Biochemist: The target is a bacterial DsrE family protein: MCANAELPPFRLSRVPKILVHMTSGPESPTRAALGFLVAKAAVEEGHEVVLFLAGDSVQLLRDSVLDSLVGLGTGSLRESYDAVVASGARIYASGMSSKARGLGEEDLDDKPVELAMPNKLVQLALESDRVLTY
The starting nanobody, numbered sequentially, is: QVQLVETGGGLVQAGGSLRLSCAASGNFLKIDVMGWYRQAPGKQRELVAAIFYRGRPHYADSVQGRFTISRDNAKNAVYLQMNSLTPEDTAVYFCNARPLVSTEGGRFEDYWGQGTQVTVSS

Predicted starting complex, target first:
Amino acid sequence: MCANAELPPFRLSRVPKILVHMTSGPESPTRAALGFLVAKAAVEEGHEVVLFLAGDSVQLLRDSVLDSLVGLGTGSLRESYDAVVASGARIYASGMSSKARGLGEEDLDDKPVELAMPNKLVQLALESDRVLTY
Amino acid sequence: QVQLVETGGGLVQAGGSLRLSCAASGNFLKIDVMGWYRQAPGKQRELVAAIFYRGRPHYADSVQGRFTISRDNAKNAVYLQMNSLTPEDTAVYFCNARPLVSTEGGRFEDYWGQGTQVTVSS
């Protein structure tokens, strides 16, 4: 979003909003890495990106996974995660999925991730221009 | 609730260096990510560099190897050392902070400084 509201309306660039909904975790390393890689590509093109991690994908937020996961042809998960977060993308993770897998405060300390319930995912999907699922 | 104050901008010749500083103040417990964005006239604001609470940095490709970001968590300050500057680096540089906020399905918010002009002449 442009921080300067004085720009004329007809010259204001619309910023597409993309929801990247993730369900694949370390059991599917290429698909998991692609989700963050596509999110990275979208932020680099200037789009607004939000991510929602559910199911096994919440395990990607463990440092041991972030630091070690590499999909075939995707590069490092950590690098894509860092680029996405550094660019201001919002990350939500399913509270239910996180609890079920023992993802705790030590995993989320140092990570700008908000726990959320399924109604937030539905809300984000309705607010987005496009939804991609991995 | 959070105020960010930038210092260190100015005019410099190509090949020169500048060091930007930004300190955060106000009501907050922890700021998970701090960083710098820049905006040249007529362009969208773009990320320059960010640094996570434990010190892991991230840089835009265009500044990798030339700029160094660091932070001082005791002072809630972030610094950007900019070396080998070129005219393409000319922009207003904005300090950014993103505290992690979780309140009843809440959200973390971005806080921005007023910006400091960096001008690199050829």

Structural biologist: Nothing here is measured; every structure and effect on binding is a model's prediction.

Biochemist: The first variant takes the binder's aspartate 32 to asparagine in CDR1 and arginine 98 to lysine in CDR3. Asp32 grazes target Asp110, and Arg98 hydrogen-bonds to target Val85's backbone. Is it predicted to bind weaker than the start, or stronger?

Structural biologist: Stronger, most likely, so it becomes the baseline. The binder shifts, settling Lys98 against target Gly88 and Leu100 against target Lys111. Removing a negative charge near target Asp110 may help, though neither substitution is isolated.

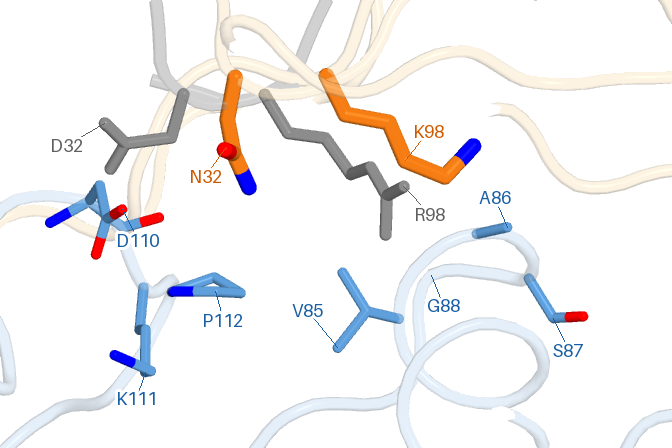
Arginine 98 to lysine and aspartate 32 to asparagine near target Val85, Gly88 and Asp110, with old side chains gray, new ones orange and target residues blue. In every panel, a dashed line is a polar contact in that particular model; the description keeps to bonds found in a majority of the models.

Biochemist: Binder Arg54, in CDR2, salt-bridges target Asp110; Thr103 has no steady contact. Do arginine 54 to aspartate and threonine 103 to arginine weaken the modelled interaction?

Structural biologist: No, the predicted interaction tightens, and both are kept. The pose shifts and neither new residue holds the target, so contacts don't explain the gain.

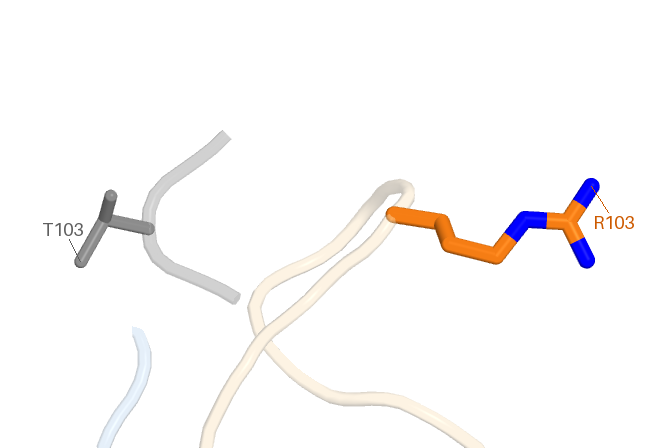
Threonine 103 to arginine, the old binder overlaid on the new pose, with no target residue close enough to draw.

Biochemist: Weaker or stronger: the binder with methionine 34 to phenylalanine and glycine 106 to arginine? Neither position steadily touches the target.

Structural biologist: Weaker, by prediction, so the baseline stays. Arg106 only brushes target Glu114, and binder Leu100 leaves target Lys111. Phe34 makes no steady contact, but its bulk might disturb the nanobody's core.

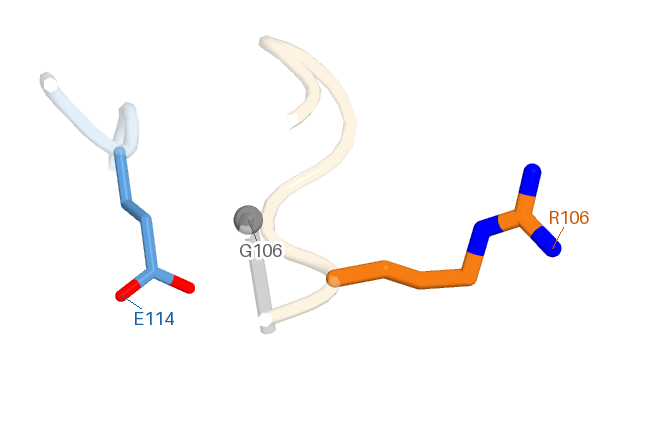
Glycine 106 to arginine beside target Glu114.

Biochemist: Binder Lys30 has no steady partner, Phe52 packs against target Asp82 and Val85, and Arg56 salt-bridges Asp82 while lying against target Arg78. Is lysine 30 to tyrosine, with phenylalanine 52 to glutamine and arginine 56 to tyrosine, an upgrade?

Structural biologist: No, it's a large predicted downgrade, with no reliable placement on the target. Losing CDR2's aromatic packing and salt bridge together is a plausible cause.

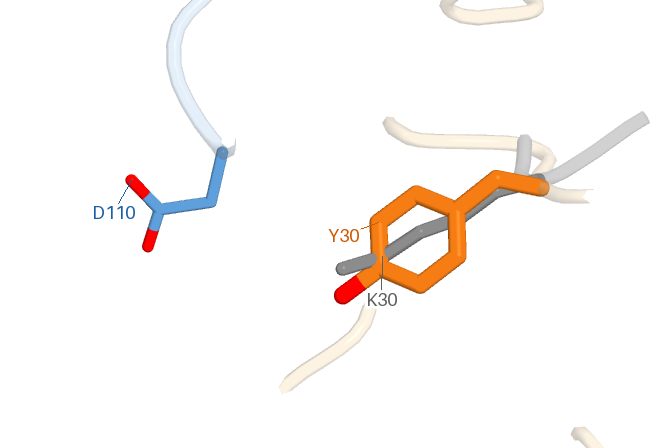
Lysine 30 to tyrosine near target Asp110, overlaid on the baseline pose.

Biochemist: Binder Val33 skims target Val85, while Glu104 and Gly106 lack steady contacts. Would the variant with valine 33 to isoleucine, glutamate 104 to proline and glycine 106 to arginine be expected to bind weaker or stronger?

Structural biologist: Stronger, most likely, and this is the new baseline. The larger Ile33 packs against Val85. In a shifted pose, Arg106 salt-bridges target Glu105, hydrogen-bonds to Leu108's backbone and lies against Leu108 and Val113. Binder Lys30 and Asn32 both engage target Asp110. Arg106 found no such site earlier, so context seems to matter; perhaps Pro104, itself without steady contacts, shapes the loop.

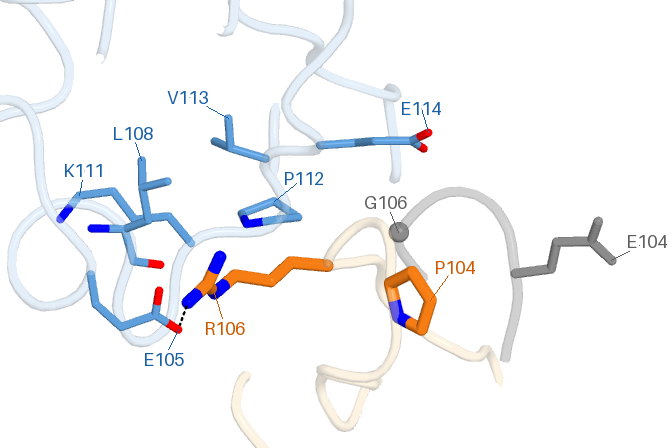
Glycine 106 to arginine and glutamate 104 to proline near target Glu105, Leu108 and Val113.

Biochemist: Do arginine 56 to phenylalanine, arginine 106 to methionine and phenylalanine 108 to tyrosine weaken the computed interaction? The binder's arginines pair with target Asp82 and Glu105, and its Phe108 rests on target Pro112.

Structural biologist: Yes, drastically in the prediction, which finds no convincing pose. Neutral side chains cannot replace those salt bridges, which may be why.

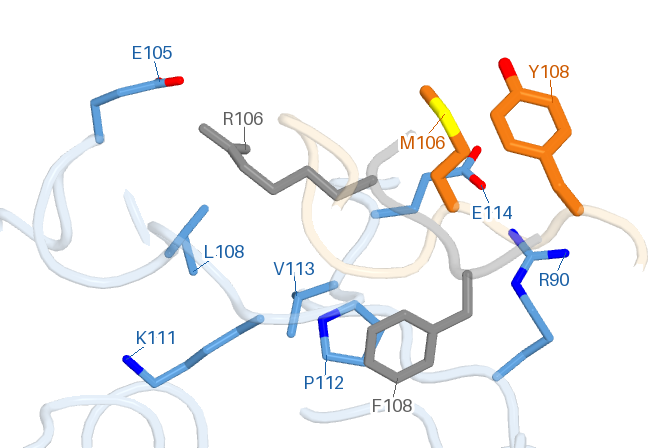
Arginine 106 to methionine and phenylalanine 108 to tyrosine near target Glu105 and Pro112, overlaid on the baseline pose.

Biochemist: Weaker or stronger: arginine 56 to aspartate with arginine 107 to lysine? Binder Arg56 pairs with target Asp82, and Arg107 lies against target Arg90 despite their like charges.

Structural biologist: Much weaker, the model predicts, and it cannot place the binder confidently. Asp56 would face target Asp82, presumably turning attraction into repulsion.

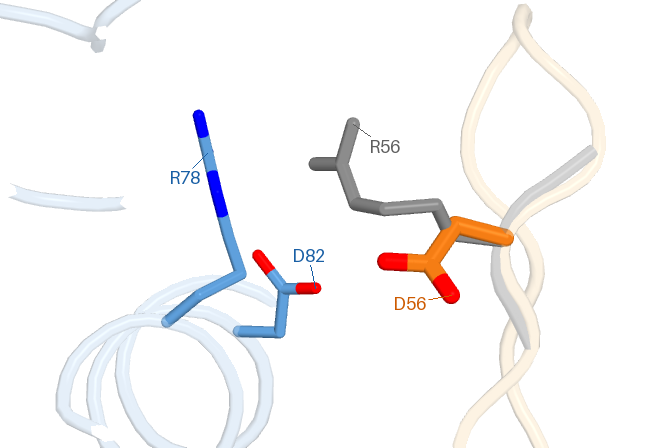
Arginine 56 to aspartate near target Arg78 and Asp82, overlaid on the baseline pose.

Biochemist: Is asparagine 32 to aspartate, with arginine 56 to isoleucine and arginine 106 to leucine, an upgrade? These binder residues currently bond to target Asp110, Asp82 and Glu105, respectively.

Structural biologist: No, it's a steep predicted downgrade, with no trustworthy pose. Each substitution makes the binder more negative opposite an acidic residue, so all could contribute.

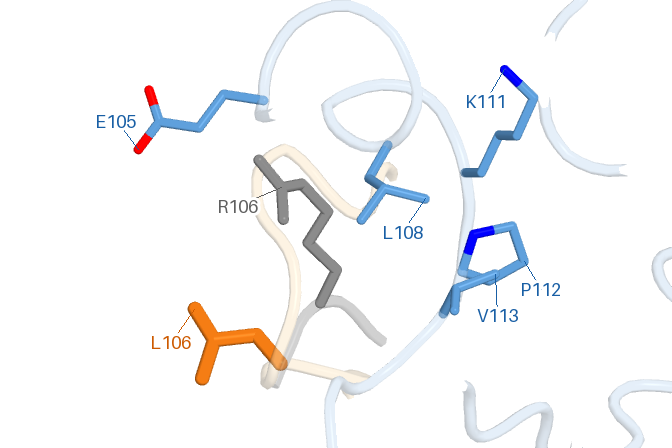
Arginine 106 to leucine near target Glu105, Leu108 and Val113.

Biochemist: Binder Ile33 packs against target Val85, His58 against target Ala83, and Tyr53 has no steady partner. Is the variant with isoleucine 33 to valine, tyrosine 53 to aspartate and histidine 58 to asparagine predicted to bind weaker or stronger?

Structural biologist: Far weaker, most likely. Asn58 touches target Ala83 and Ala86, but Val33 only skims the surface and Asp53 finds no partner. The binder moves, breaking its Asn32 and Arg106 bonds, which probably outweighs the new packing.

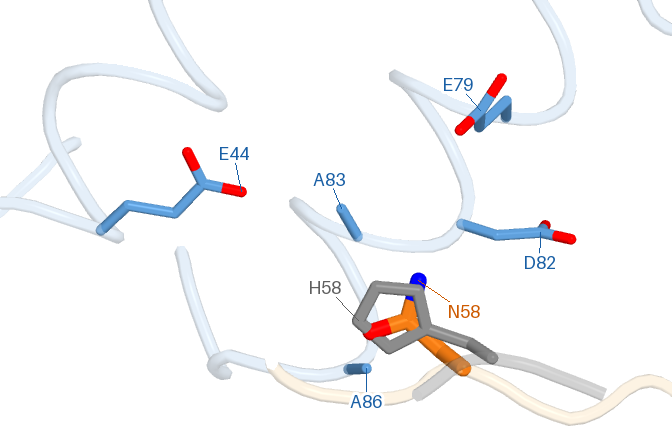
Histidine 58 to asparagine near target Ala83 and Ala86.

Biochemist: Binder Leu100 rests on target Asp110 and Pro112, and Arg107 on target Arg90. Do leucine 100 to serine and arginine 107 to tyrosine weaken the predicted interaction?

Structural biologist: Yes, sharply, according to the model. Tyr107 packs against target Arg90 and Glu114 without the charge conflict, but Ser100 hardly reaches the target. Losing leucine's bulk may drive the accompanying shift, which costs Asn32 its hydrogen bond and Arg106 its salt bridge.

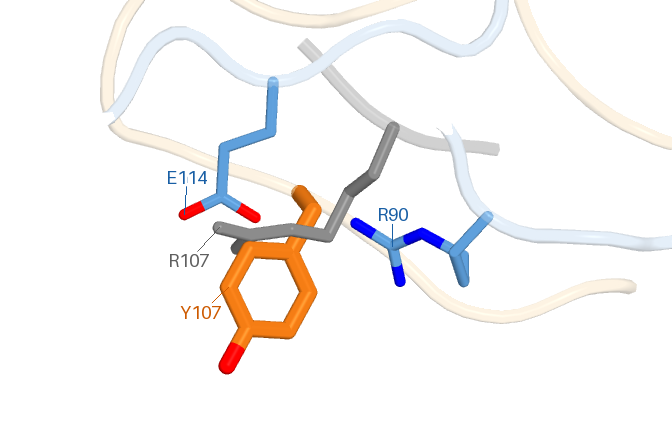
Arginine 107 to tyrosine near target Arg90 and Glu114, the old binder overlaid on the new pose.

Biochemist: Weaker or stronger: histidine 58 to asparagine, serine 102 to isoleucine and proline 104 to glutamate? Of these binder residues, only His58 has a steady contact, target Ala83.

Structural biologist: Much weaker, by prediction. Asn58 again adds target Ala86, while Ile102 and Glu104 stay unengaged. The pose shifts, and binder Lys30 and Asn32 lose their bonds to target Asp110. Either Asn58 or a loop freed of its proline could be responsible.

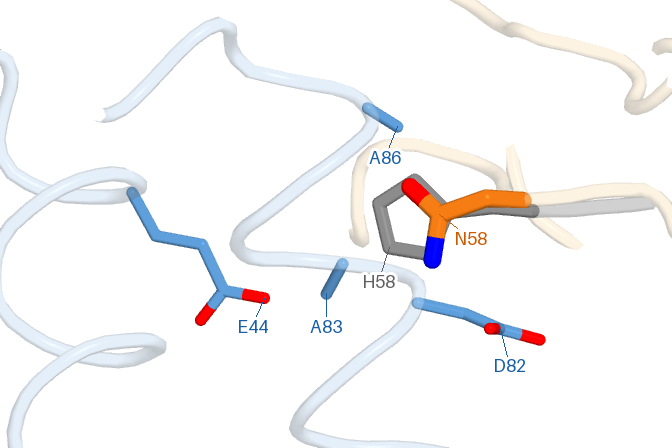
Histidine 58 to asparagine beside target Asp82, Ala83 and Ala86.

Biochemist: Binder Leu100 and Phe108 both pack against target Pro112. Is leucine 100 to arginine with phenylalanine 108 to tyrosine an upgrade?

Structural biologist: No, it's a predicted downgrade. Arg100 gains a salt bridge to target Asp109, but Tyr108 loses contact and binder Arg106 loses its bonds. The new charge pair apparently cannot repay those losses.

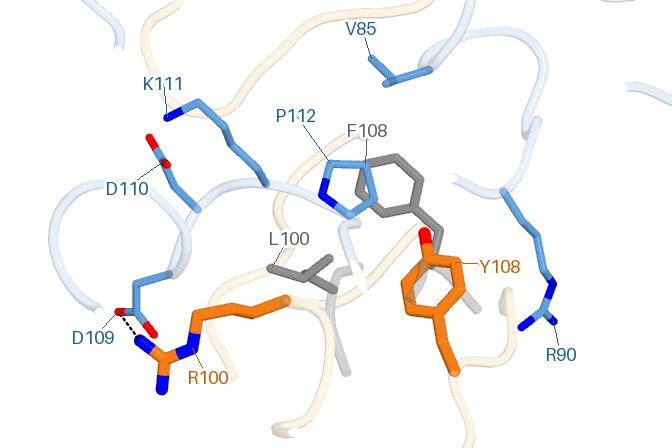
Leucine 100 to arginine and phenylalanine 108 to tyrosine near target Asp109 and Pro112.

Biochemist: Would the variant with arginine 56 to histidine, lysine 98 to tyrosine and arginine 107 to lysine be expected to bind weaker or stronger? Binder Lys98 skims target Val85 through Gly88, while the arginines meet target Asp82 and Arg90.

Structural biologist: Far weaker, most likely, with no dependable pose. Histidine is shorter than arginine and mostly neutral, so it probably cannot hold Asp82; Tyr98 might also crowd the interface.

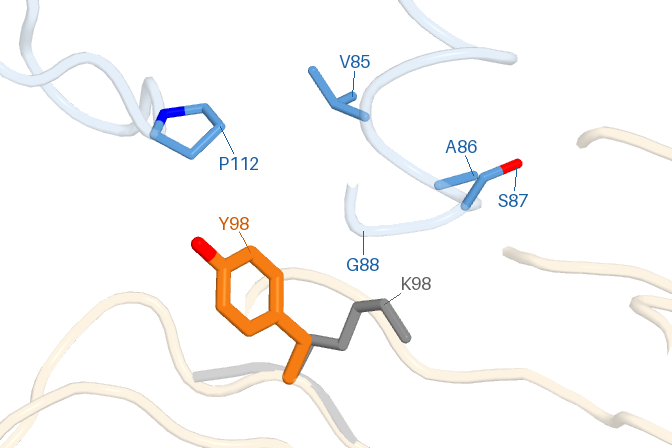
Lysine 98 to tyrosine near target Val85 through Gly88, overlaid on the baseline pose.

Biochemist: Do arginine 106 to serine and arginine 107 to lysine weaken the modelled interaction? Binder Arg106 contacts target Glu105 and Leu108; Arg107 lies against target Arg90.

Structural biologist: Yes, predicted binding weakens. Ser106 has no steady contact, probably being too short, and Lys107 only brushes the target around Pro112. A shifted pose survives, though, suggesting Lys107 alone didn't cause the earlier collapses.

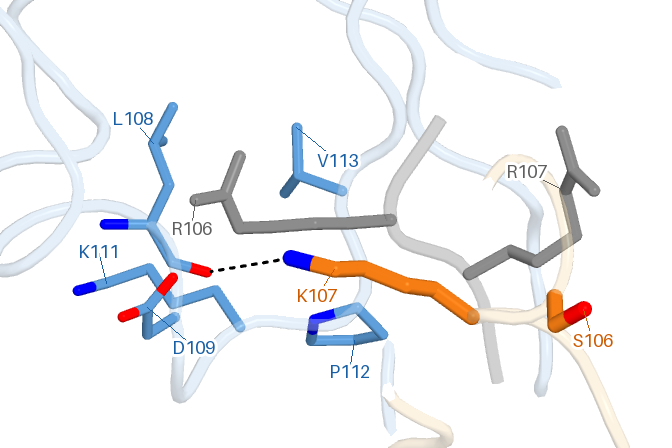
Arginine 106 to serine and arginine 107 to lysine near target Leu108 and Pro112, the old binder overlaid on the new pose.

Biochemist: Weaker or stronger: arginine 56 to alanine with arginine 107 to aspartate, at the binder's contacts with target Asp82 and Arg90?

Structural biologist: Much weaker in the model, with no credible placement. Asp107 could in principle complement Arg90, but any benefit seems unable to offset losing Arg56.

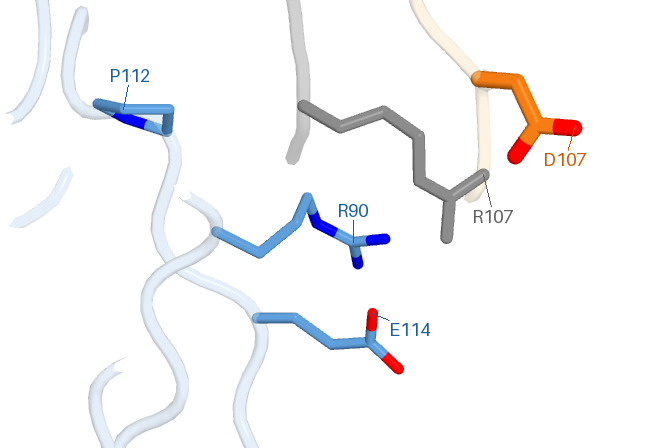
Arginine 107 to aspartate near target Arg90 and Glu114, overlaid on the baseline pose.

Biochemist: Is arginine 56 to lysine with lysine 98 to valine an upgrade? Binder Arg56 meets target Arg78 and Asp82, and Lys98 lightly touches the stretch around target Ala86.

Structural biologist: No, it's a large predicted downgrade, again without a settled pose. Lysine keeps the charge, so arginine's flat guanidinium, able to pair with Asp82 while stacking on Arg78, may be what counts. Val98 could also contribute.

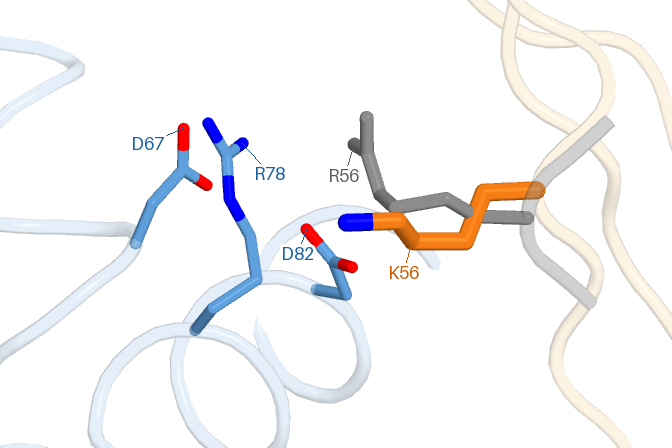
Arginine 56 to lysine near target Arg78 and Asp82.

Biochemist: Which design is best overall?

Structural biologist: The baseline carrying Asn32, Ile33, Asp54, Lys98, Arg103, Pro104 and Arg106, predicted to bind far better than the start, with a confident interface: QVQLVETGGGLVQAGGSLRLSCAASGNFLKINIMGWYRQAPGKQRELVAAIFYDGRPHYADSVQGRFTISRDNAKNAVYLQMNSLTPEDTAVYFCNAKPLVSRPGRRFEDYWGQGTQVTVSS

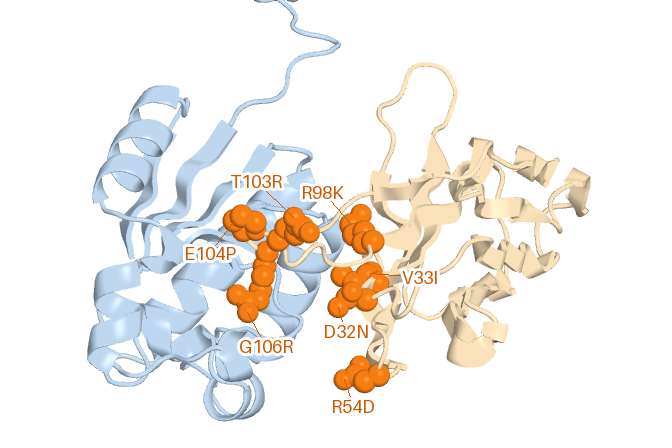
The final complex, target pale blue and binder pale orange, with side chains that differ from the start as orange spheres.

Biochemist: What does this target want from a binder?

Structural biologist: The predictions favor polar partners for its acidic residues: binder Arg56 for target Asp82, Arg106 for Glu105, and Lys30 and neutral Asn32 for Asp110. Between these, they favor hydrophobic packing: binder Ile33 and Phe52 on target Val85, Leu47 on Ala86, and Leu100 and Phe108 on Pro112. Binder Tyr37 adds a hydrogen bond to target Ala86's backbone, and His58 covers target Ala83.

Above all, they argue against replacing binder Arg56: every such variant loses a confident pose, although each carries other substitutions too. They also discourage shortening Arg106, putting polar residues at binder position 100, and gaining a local contact at the cost of the bonds to target Asp110 and Glu105.